Side-chain swaps in a minibinder against serine O-acetyltransferase

The target is a bacterial serine O-acetyltransferase, modelled with this sequence: MGDKFIIVCLWMRKIYGLRKISYLILKMIGVEIPLTVQIGRDVVLAHWATGLVIHGSTIIGNNVTIYQGVTIGRADVNRNRHRKIRIEIQDGAILCAGAKILCAGDELIVGQYSVVGANSVLLNSTEKRSVWAGIPATKISQA

The starting minibinder has this sequence: SDETFKEVAKLMLELYFAMKNGEDAEEQAQKLIDFVLKNAKDSEKEEVSEAANSFMNMIKADQ

This is the structural model for those sequences.
């Protein structure tokens, strides 16, 4: 049910005259997705996207699934906080509930079809089709 | 305009609460879609119509 409302918001986000409304509605329900974030097709933001916070320099590919409580952000806020970063969540990736995707360098890429486990803290890019978990996250399998 | 912006926001919130409360949201979704289509720029109408049909099919499948 909540997934369908979020789909409406993502749909309206792609329409120029409606994207600001979509952003404001999402923000009212506790979902922070800046208008600078690019979002591909068939993206699922599960469980009302509750508590989802996404850094503005993020690119989300197609068929990505992001569970509630995920944070995508910077790891280096106490240094070089003005430095440009790029965060990419590639096609088919799955970010499980509460995962923290934190870019410490110039770039962090969650590879195609990779999985970041629940409540994990990912500080490094993943290989495609790999599964990462823990604090800090390490590769635990290759799919 | 301000009036259009406020009405879209109102319709979205009505849809939000209908869905959150587990209520039949088809009427609210149709109201939102009708208003958006009525006020869409001509250059956007076809894209908006396609997306609206896909969304309504998804709502009806759940009911």
């Amino acid at each position: 049910m909540g997934d369908k409302f979020i789909i409406v918001c993502l749909w309206m986000r792609k329409i120029y005259g409606l994207r600001k409304i979509s952003y404001l509605i999402l923000k009212m329900i506790g979902v922070e997705i800046p208008l600078t974030v690019q979002i591909g097709r068939d993206v699922v933001l599960a469980h009302w996207a509750t508590g989802l916070v996404i850094h503005g320099s993020t690119i989300i590919g197609n068929n990505v699934t992001i569970y509630q409580g995920v944070t995508i952000g910077r790891a280096d806020v106490n240094r070089n906080r003005h430095r440009k970063i790029r965060i990419e969540i590639q096609d088919g990736a799955i970010l499980c509930a509460g995962a923290k995707i934190l870019c410490a360098g110039d770039e962090l890429i969650v590879g195609q079809y990779s999985v970041v486990g629940a409540n994990s803290v990912l500080l490094n890019s993943t290989e495609k089709r790999s599964v990462w978990a823990g604090i800090p996250a390490t590769k635990i399998s290759q799919a | 305009s301000d009036e259009t912006f406020k009405e879209v926001a109102k319709l979205m919130l009505e849809l939000y609460f209908a869905m959150k409360n587990g209520e039949d949201a088809e009427e609210q979704a149709q109201k939102l879609i009708d208003f958006v289509l009525k006020n869409a720029k001509d250059s956007e109408k076809e894209e908006v119509s396609e997306a609206a049909n896909s969304f309504m099919n998804m709502i009806k499948a759940d009911q």

Every structure and binding effect described here is a computed prediction, and none has been measured.

The first variant, K20R, is expected to leave the complex about as stable as it is with the starting design. Lys20, on the binder's first helix, rests against target Trp48, and arginine does the same, while binder Ser54 picks up a contact with target Trp11. One long, positively charged side chain seems to serve as well as the other. The starting design remains the current lead.

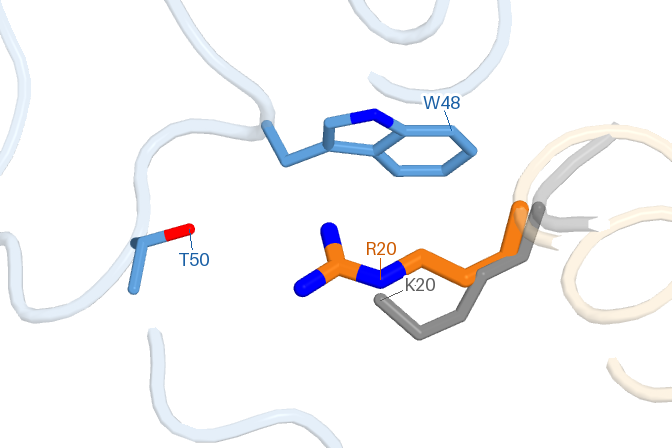
K20R beside target Trp48 and Thr50, with the old side chain in gray, the new one in orange and target residues in blue. Throughout, dashed lines are the polar contacts of just the one model drawn; the discussion ignores those that don't recur across predictions.

With A51E, predicted affinity for the target increases. Ala51, on the binder's third helix, touches target Trp11. Glutamate keeps that contact and reaches far enough to form a salt bridge with target Lys14, a plausible source of the gain. Elsewhere, binder Met12, Leu15 and Ile33 gain contacts with target Cys9, Val8 and Trp11, respectively, while binder Phe5 loses target Leu24. This variant becomes the current lead.

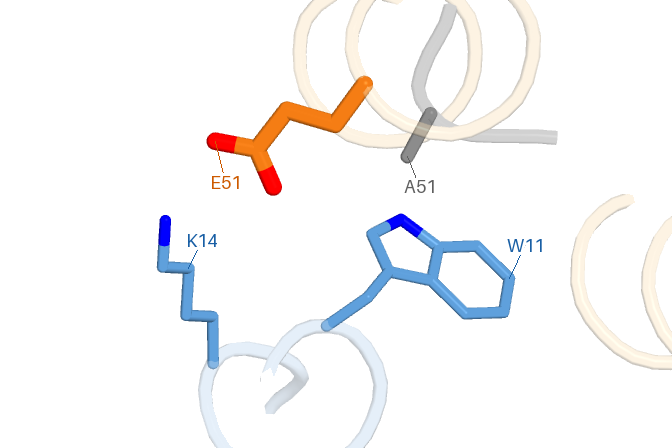
A51E with target Trp11 and Lys14.

After D62I, the binder is predicted to hold the target far more loosely than the current lead does. Asp62, near the end of the binder's third helix, forms a salt bridge with target Lys4. Isoleucine has no charge to offer the lysine, and the variant cannot be placed reliably on the target. Since this is the only swap, the charge pair probably matters, and Asp62 stays.

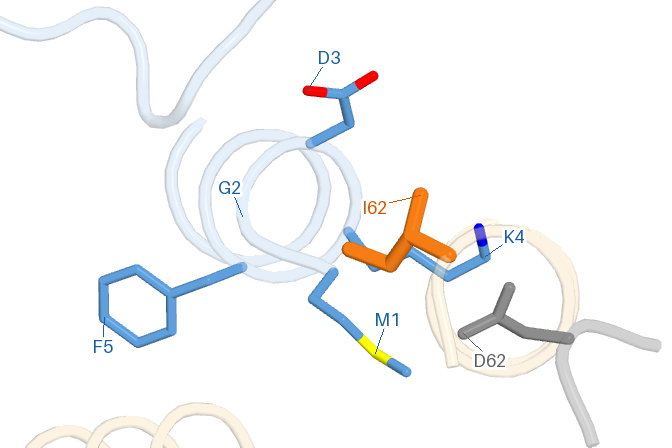
D62I laid onto the earlier design's pose, with target Met1, Asp3, Lys4 and Phe5.

For K20N/V48I/F55Y, computed binding goes down sharply. In the current lead, binder Lys20 meets target Trp48, Val48 meets target Trp11 and Ile15, and Phe55 meets target Val8. The swaps shorten the first side chain and enlarge the other two, adding a polar hydroxyl at position 55. Crowding is possible, but there is no dependable model of the complex to show it, and no single swap can be blamed. None is kept.

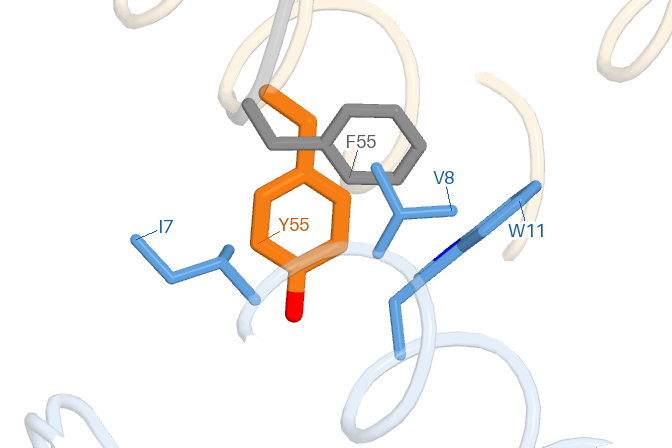
F55Y among target Ile7, Val8 and Trp11.

A52G gives a binder that is likely on par with the current lead. The methyl group of binder Ala52 lies against target Trp11, whereas glycine only grazes the ring, and binder Val36 also loses its contact with target Met12. The methyl apparently contributes little, but removing it brings no benefit, so alanine stays.

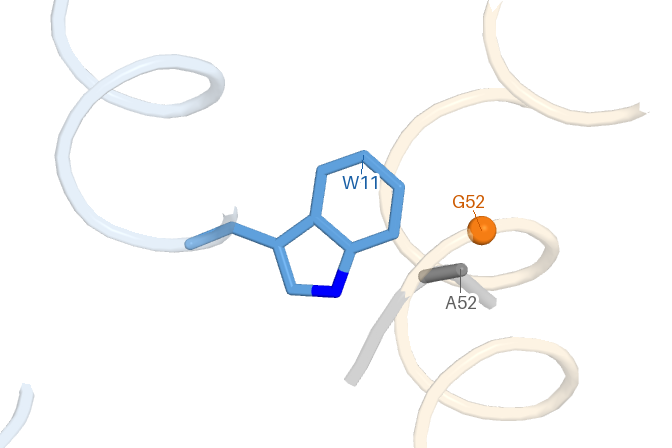
A52G next to target Trp11.

E44D/A52L greatly weakens predicted affinity. Binder Glu44 hydrogen-bonds to the backbone of target Tyr16, and aspartate, with the same charge but one carbon fewer, may fall short of it. Leucine meanwhile puts much more bulk where binder Ala52 meets target Trp11. Either could be responsible, as the variant's position on the target is uncertain. The current lead is unchanged.

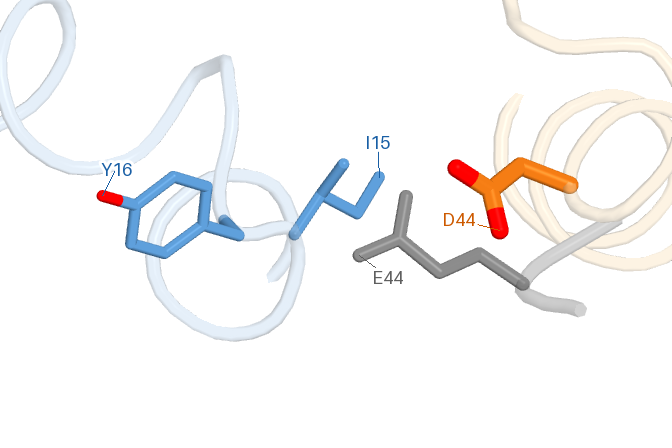
E44D near target Ile15 and Tyr16.

E51K/A52V/M58K is expected to weaken the complex severely. Binder Glu51 pairs with target Lys14, Ala52 touches target Trp11, and Met58 lies along target Lys4 and Ile7. The swaps bring positive charges toward both target lysines and a branched side chain toward the tryptophan. No trustworthy arrangement emerges, so repulsion and crowding are inferences from the old contacts. The variant is dropped.

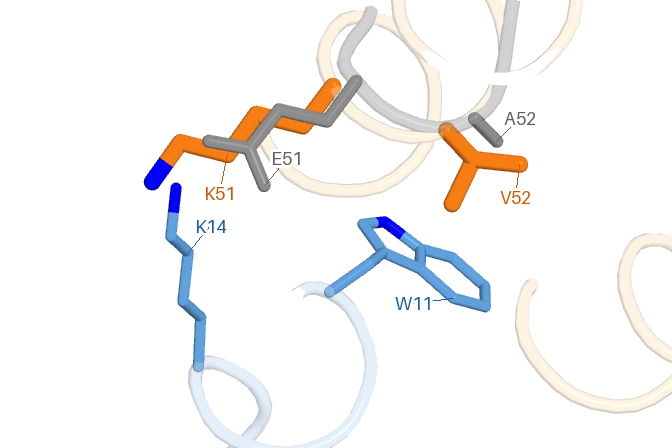
E51K and A52V laid onto the earlier design's pose, with target Trp11 and Lys14.

With M12Y/E44R, affinity will probably fall a long way. The binder's Met12 fits among target Cys9, Met12 and Ile25, a nonpolar patch that may suit a flexible chain better than a rigid ring with a hydroxyl. Arginine reverses the charge of binder Glu44 and replaces the group that bonds to the target backbone. The prediction settles on no clear binding mode, and neither swap is carried forward.

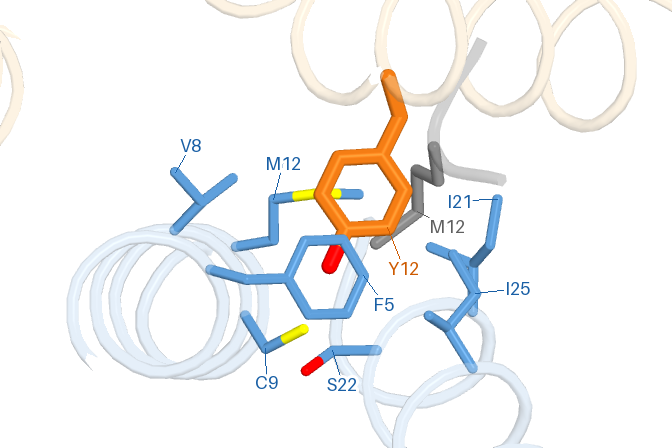
M12Y among target residues including Cys9, Met12 and Ile25.

After F5V/E44M, the modelled grip on the target is much looser than that of the current lead. Binder Phe5 covers target Leu18 and Ile21, which the smaller valine may struggle to reach. Methionine is about as long as the glutamate at binder position 44 but is a poor hydrogen-bond partner for the backbone of target Tyr16. The new contacts cannot be read with confidence, and both swaps are set aside.

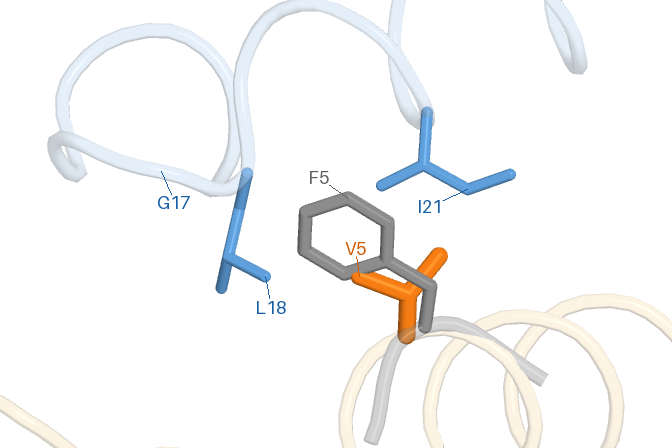
F5V with target Gly17, Leu18 and Ile21.

For M19W/K20L/E44I, predicted binding drops steeply. Binder Met19 touches target Lys4, Phe5 and Trp48; tryptophan keeps the first two, leaves Trp48 and reaches target Met1 and Val8. Binder Leu20 still meets Trp48, but Ile44 has no lasting contact to replace glutamate's hydrogen bond. Target Lys4 also gains a backbone hydrogen bond with binder Ile59 and loses touch with binder Met58. The new contacts apparently do not make up for the losses, and the current lead stands.

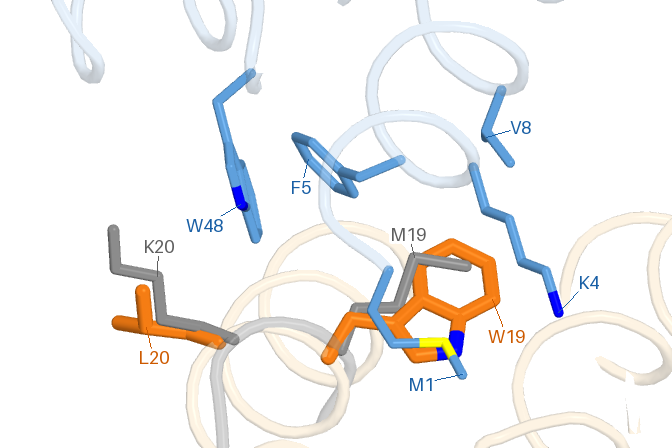
M19W and K20L with target Met1, Lys4, Phe5, Val8 and Trp48.

Y16N/K20T is expected to make the complex far weaker. The ring of binder Tyr16 sits against target Phe5, Ile29 and Trp48, and the long stem of binder Lys20 also lies on Trp48. Short, polar asparagine and threonine would probably cover this hydrophobic surface poorly, although the variant yields no reliable structure of the complex. Both swaps are discarded.

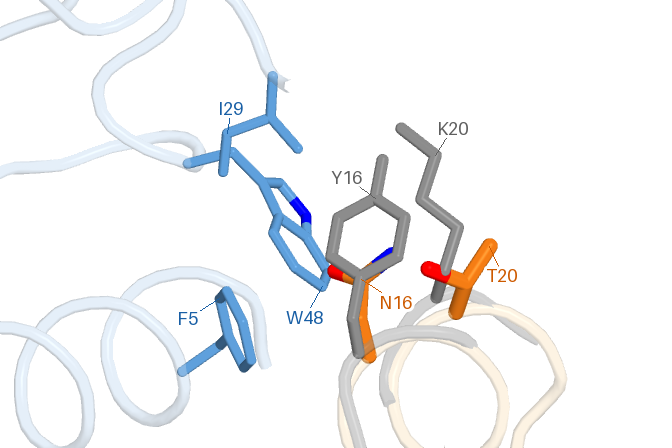
Y16N and K20T laid onto the earlier design's pose, with target Phe5, Ile29 and Trp48.

With K20R/S43K/F55I, predicted affinity rises greatly. Binder Phe55 touches target Val8, whereas isoleucine engages target Ile7 and Trp11. Binder Arg20 keeps the contact with target Trp48, and position 43 has no consistent partner before or after. Binder Glu44 and Glu51 gain packing against target Ile15 and Lys14, respectively, while binder Met12 loses target Cys9. Because K20R alone makes little difference, a better fit at position 55 is an attractive explanation, but no variant isolates it. All three swaps join A51E in the current lead.

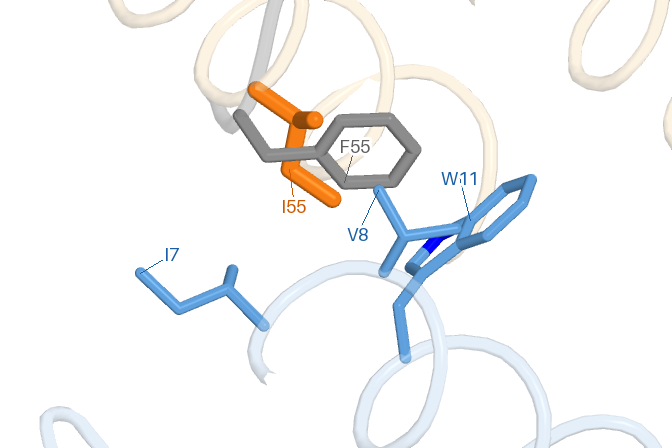
F55I among target Ile7, Val8 and Trp11.

L15I/I55V likely makes a poorer binder than the current lead. Binder Leu15 touches target Phe5 and Val8, but isoleucine, which branches closer to the backbone, reaches only Phe5. Binder Val55 still meets target Ile7 and Trp11. Binder Glu44, Glu51 and Met58 lose their packing against target Ile15, Trp11 and Lys4, respectively. These losses seem to outweigh a restored contact with target Cys9 and new backbone hydrogen bonds between binder Ile59 and Ala61 and target Lys4. Neither swap is kept.

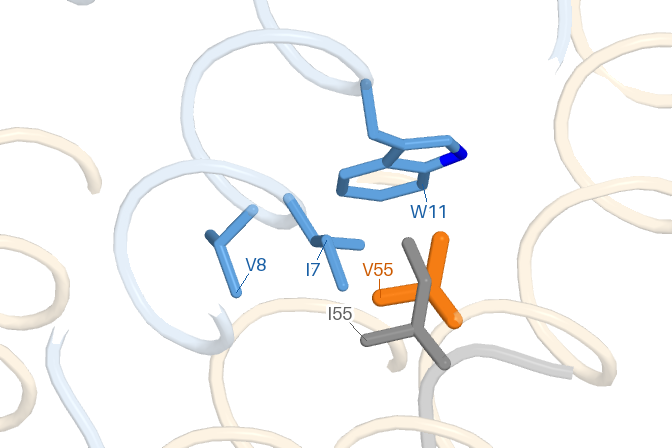
I55V beside target Ile7, Val8 and Trp11.

L13Q/L15G/I55L sharply reduces computed affinity. Glutamine puts a polar group where binder Leu13 meets target Ile25 and Met28. Glycine removes the side chain that covers target Phe5 and Val8, and may also loosen the first helix. Leucine reshapes the surface facing target Ile7 and Trp11. Lost hydrophobic contact is a reasonable guess, though how this variant would sit is unresolved. The current lead is retained.

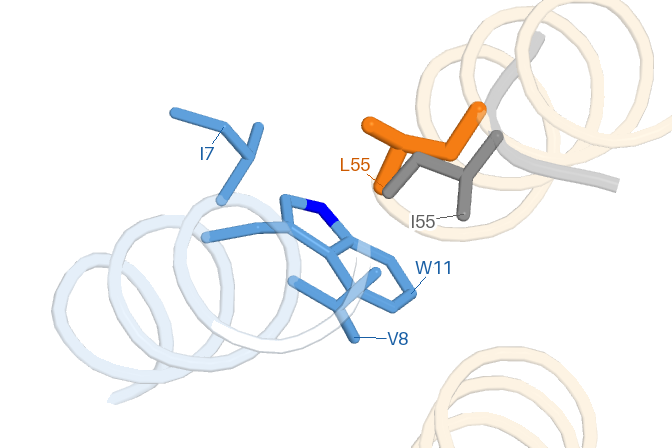
I55L with target Ile7, Val8 and Trp11.

A9E/A52L/M58V is expected to leave the binder holding on much more loosely. Binder position 9 only brushes target Ile21 and Ile25, whether as alanine or glutamate. Binder Val58 keeps methionine's partners, target Lys4 and Ile7, and adds a backbone hydrogen bond to Lys4. Binder Leu52, despite its size, makes less contact with target Trp11 than alanine does. Binder Glu44 also loses target Ile15 and Tyr16, and binder Val48 loses its backbone hydrogen bond to Trp11. Leucine may be wedging this stretch of helix away, and the variant is dropped.

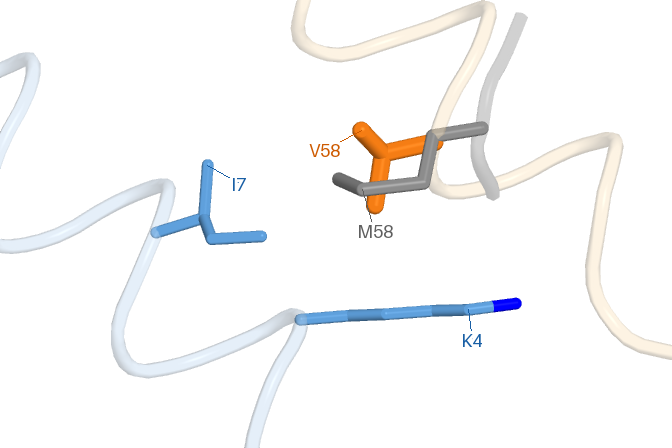
M58V near target Lys4 and Ile7.

For L37I/V48A, predicted binding goes up. Position 37, on the binder's second helix, touches target Trp11 as either leucine or isoleucine. Binder Ala48 keeps valine's backbone hydrogen bond and packing with Trp11 but gives up target Ile15, and binder Glu51 loses its packing against target Lys14 while keeping the salt bridge. These contacts do not explain the gain. Both swaps enter the current lead.

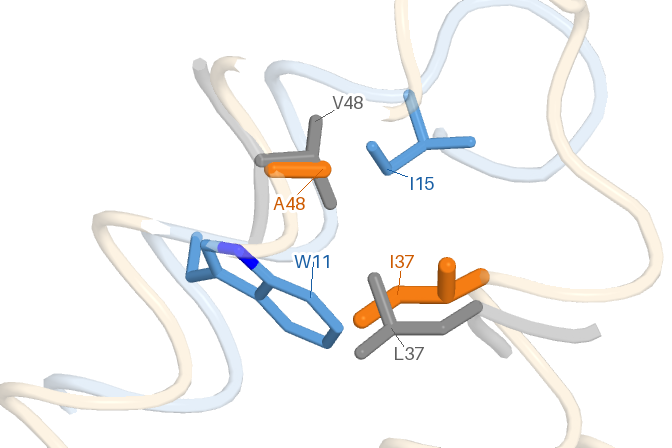
V48A and L37I with target Trp11 and Ile15.

V8Y/L32Y/E44P likely gives a far poorer binder than the current lead. Binder Val8 nestles among target Met12, Leu18 and Ile21, where tyrosine may be too large, while binder Leu32 only skims target Val8. Proline cannot supply the side-chain hydrogen bond of binder Glu44 and may distort the third helix. No convincing placement is found, and the swaps are not adopted.

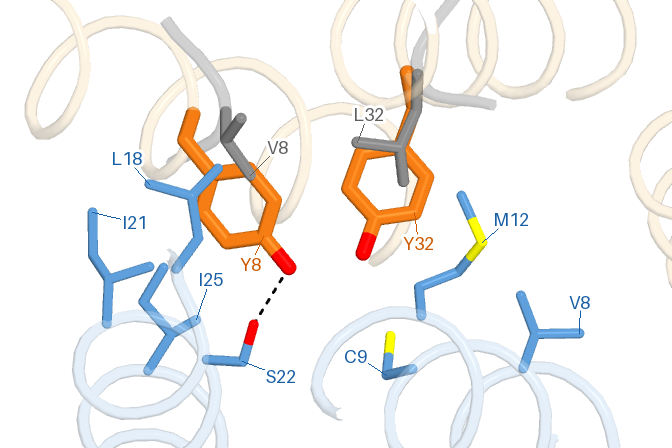
V8Y and L32Y among target residues including Val8, Met12, Leu18 and Ile21.

The best design overall carries K20R/L37I/S43K/V48A/A51E/F55I. It is predicted to bind far better than the starting design, and its interface is modelled with confidence.

Its sequence is: SDETFKEVAKLMLELYFAMRNGEDAEEQAQKLIDFVIKNAKDKEKEEASEEANSIMNMIKADQ

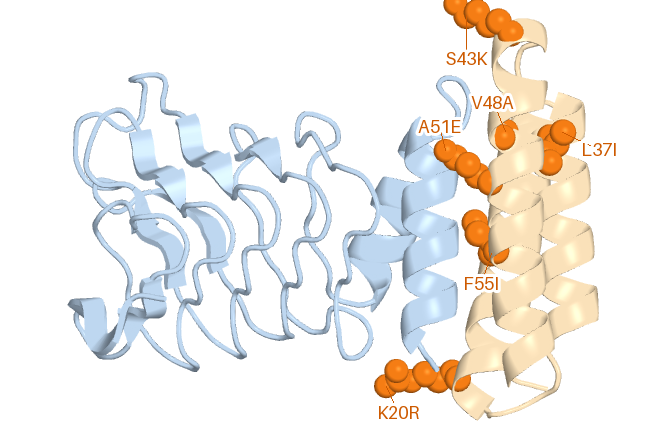
The whole final complex, with the target in pale blue, the binder in pale orange and the side chains that differ from the start as orange spheres.

Against this target, the predictions favor a broad hydrophobic face with a few acidic anchors. On the binder's first helix, Phe5, Val8, Met12 and Leu13 cover target Met12, Leu18, Ile21, Ile25 and Met28. Binder Leu15, Tyr16 and Met19 cover the patch around target Phe5 and Trp48, with either lysine or arginine at position 20. Target Trp11 is the hub for the other two helices, where the favored combination is aliphatic side chains at binder positions 33, 36 and 37, small residues at 48 and 52, and isoleucine at 55.

The anchors are binder Glu51 for target Lys14, binder Asp62 for target Lys4, and binder Glu44 for the backbone of target Tyr16. Single swaps support the first two. The case for Glu44 is less direct: every variant that replaces it fares far worse, but each also carries other swaps.

The predictions argue against removing or reversing these charges. With the caution that the evidence comes from combined swaps, they also disfavor added bulk at binder positions 8, 12, 48 and 52, and small or polar replacements for the large hydrophobic side chains of the first helix.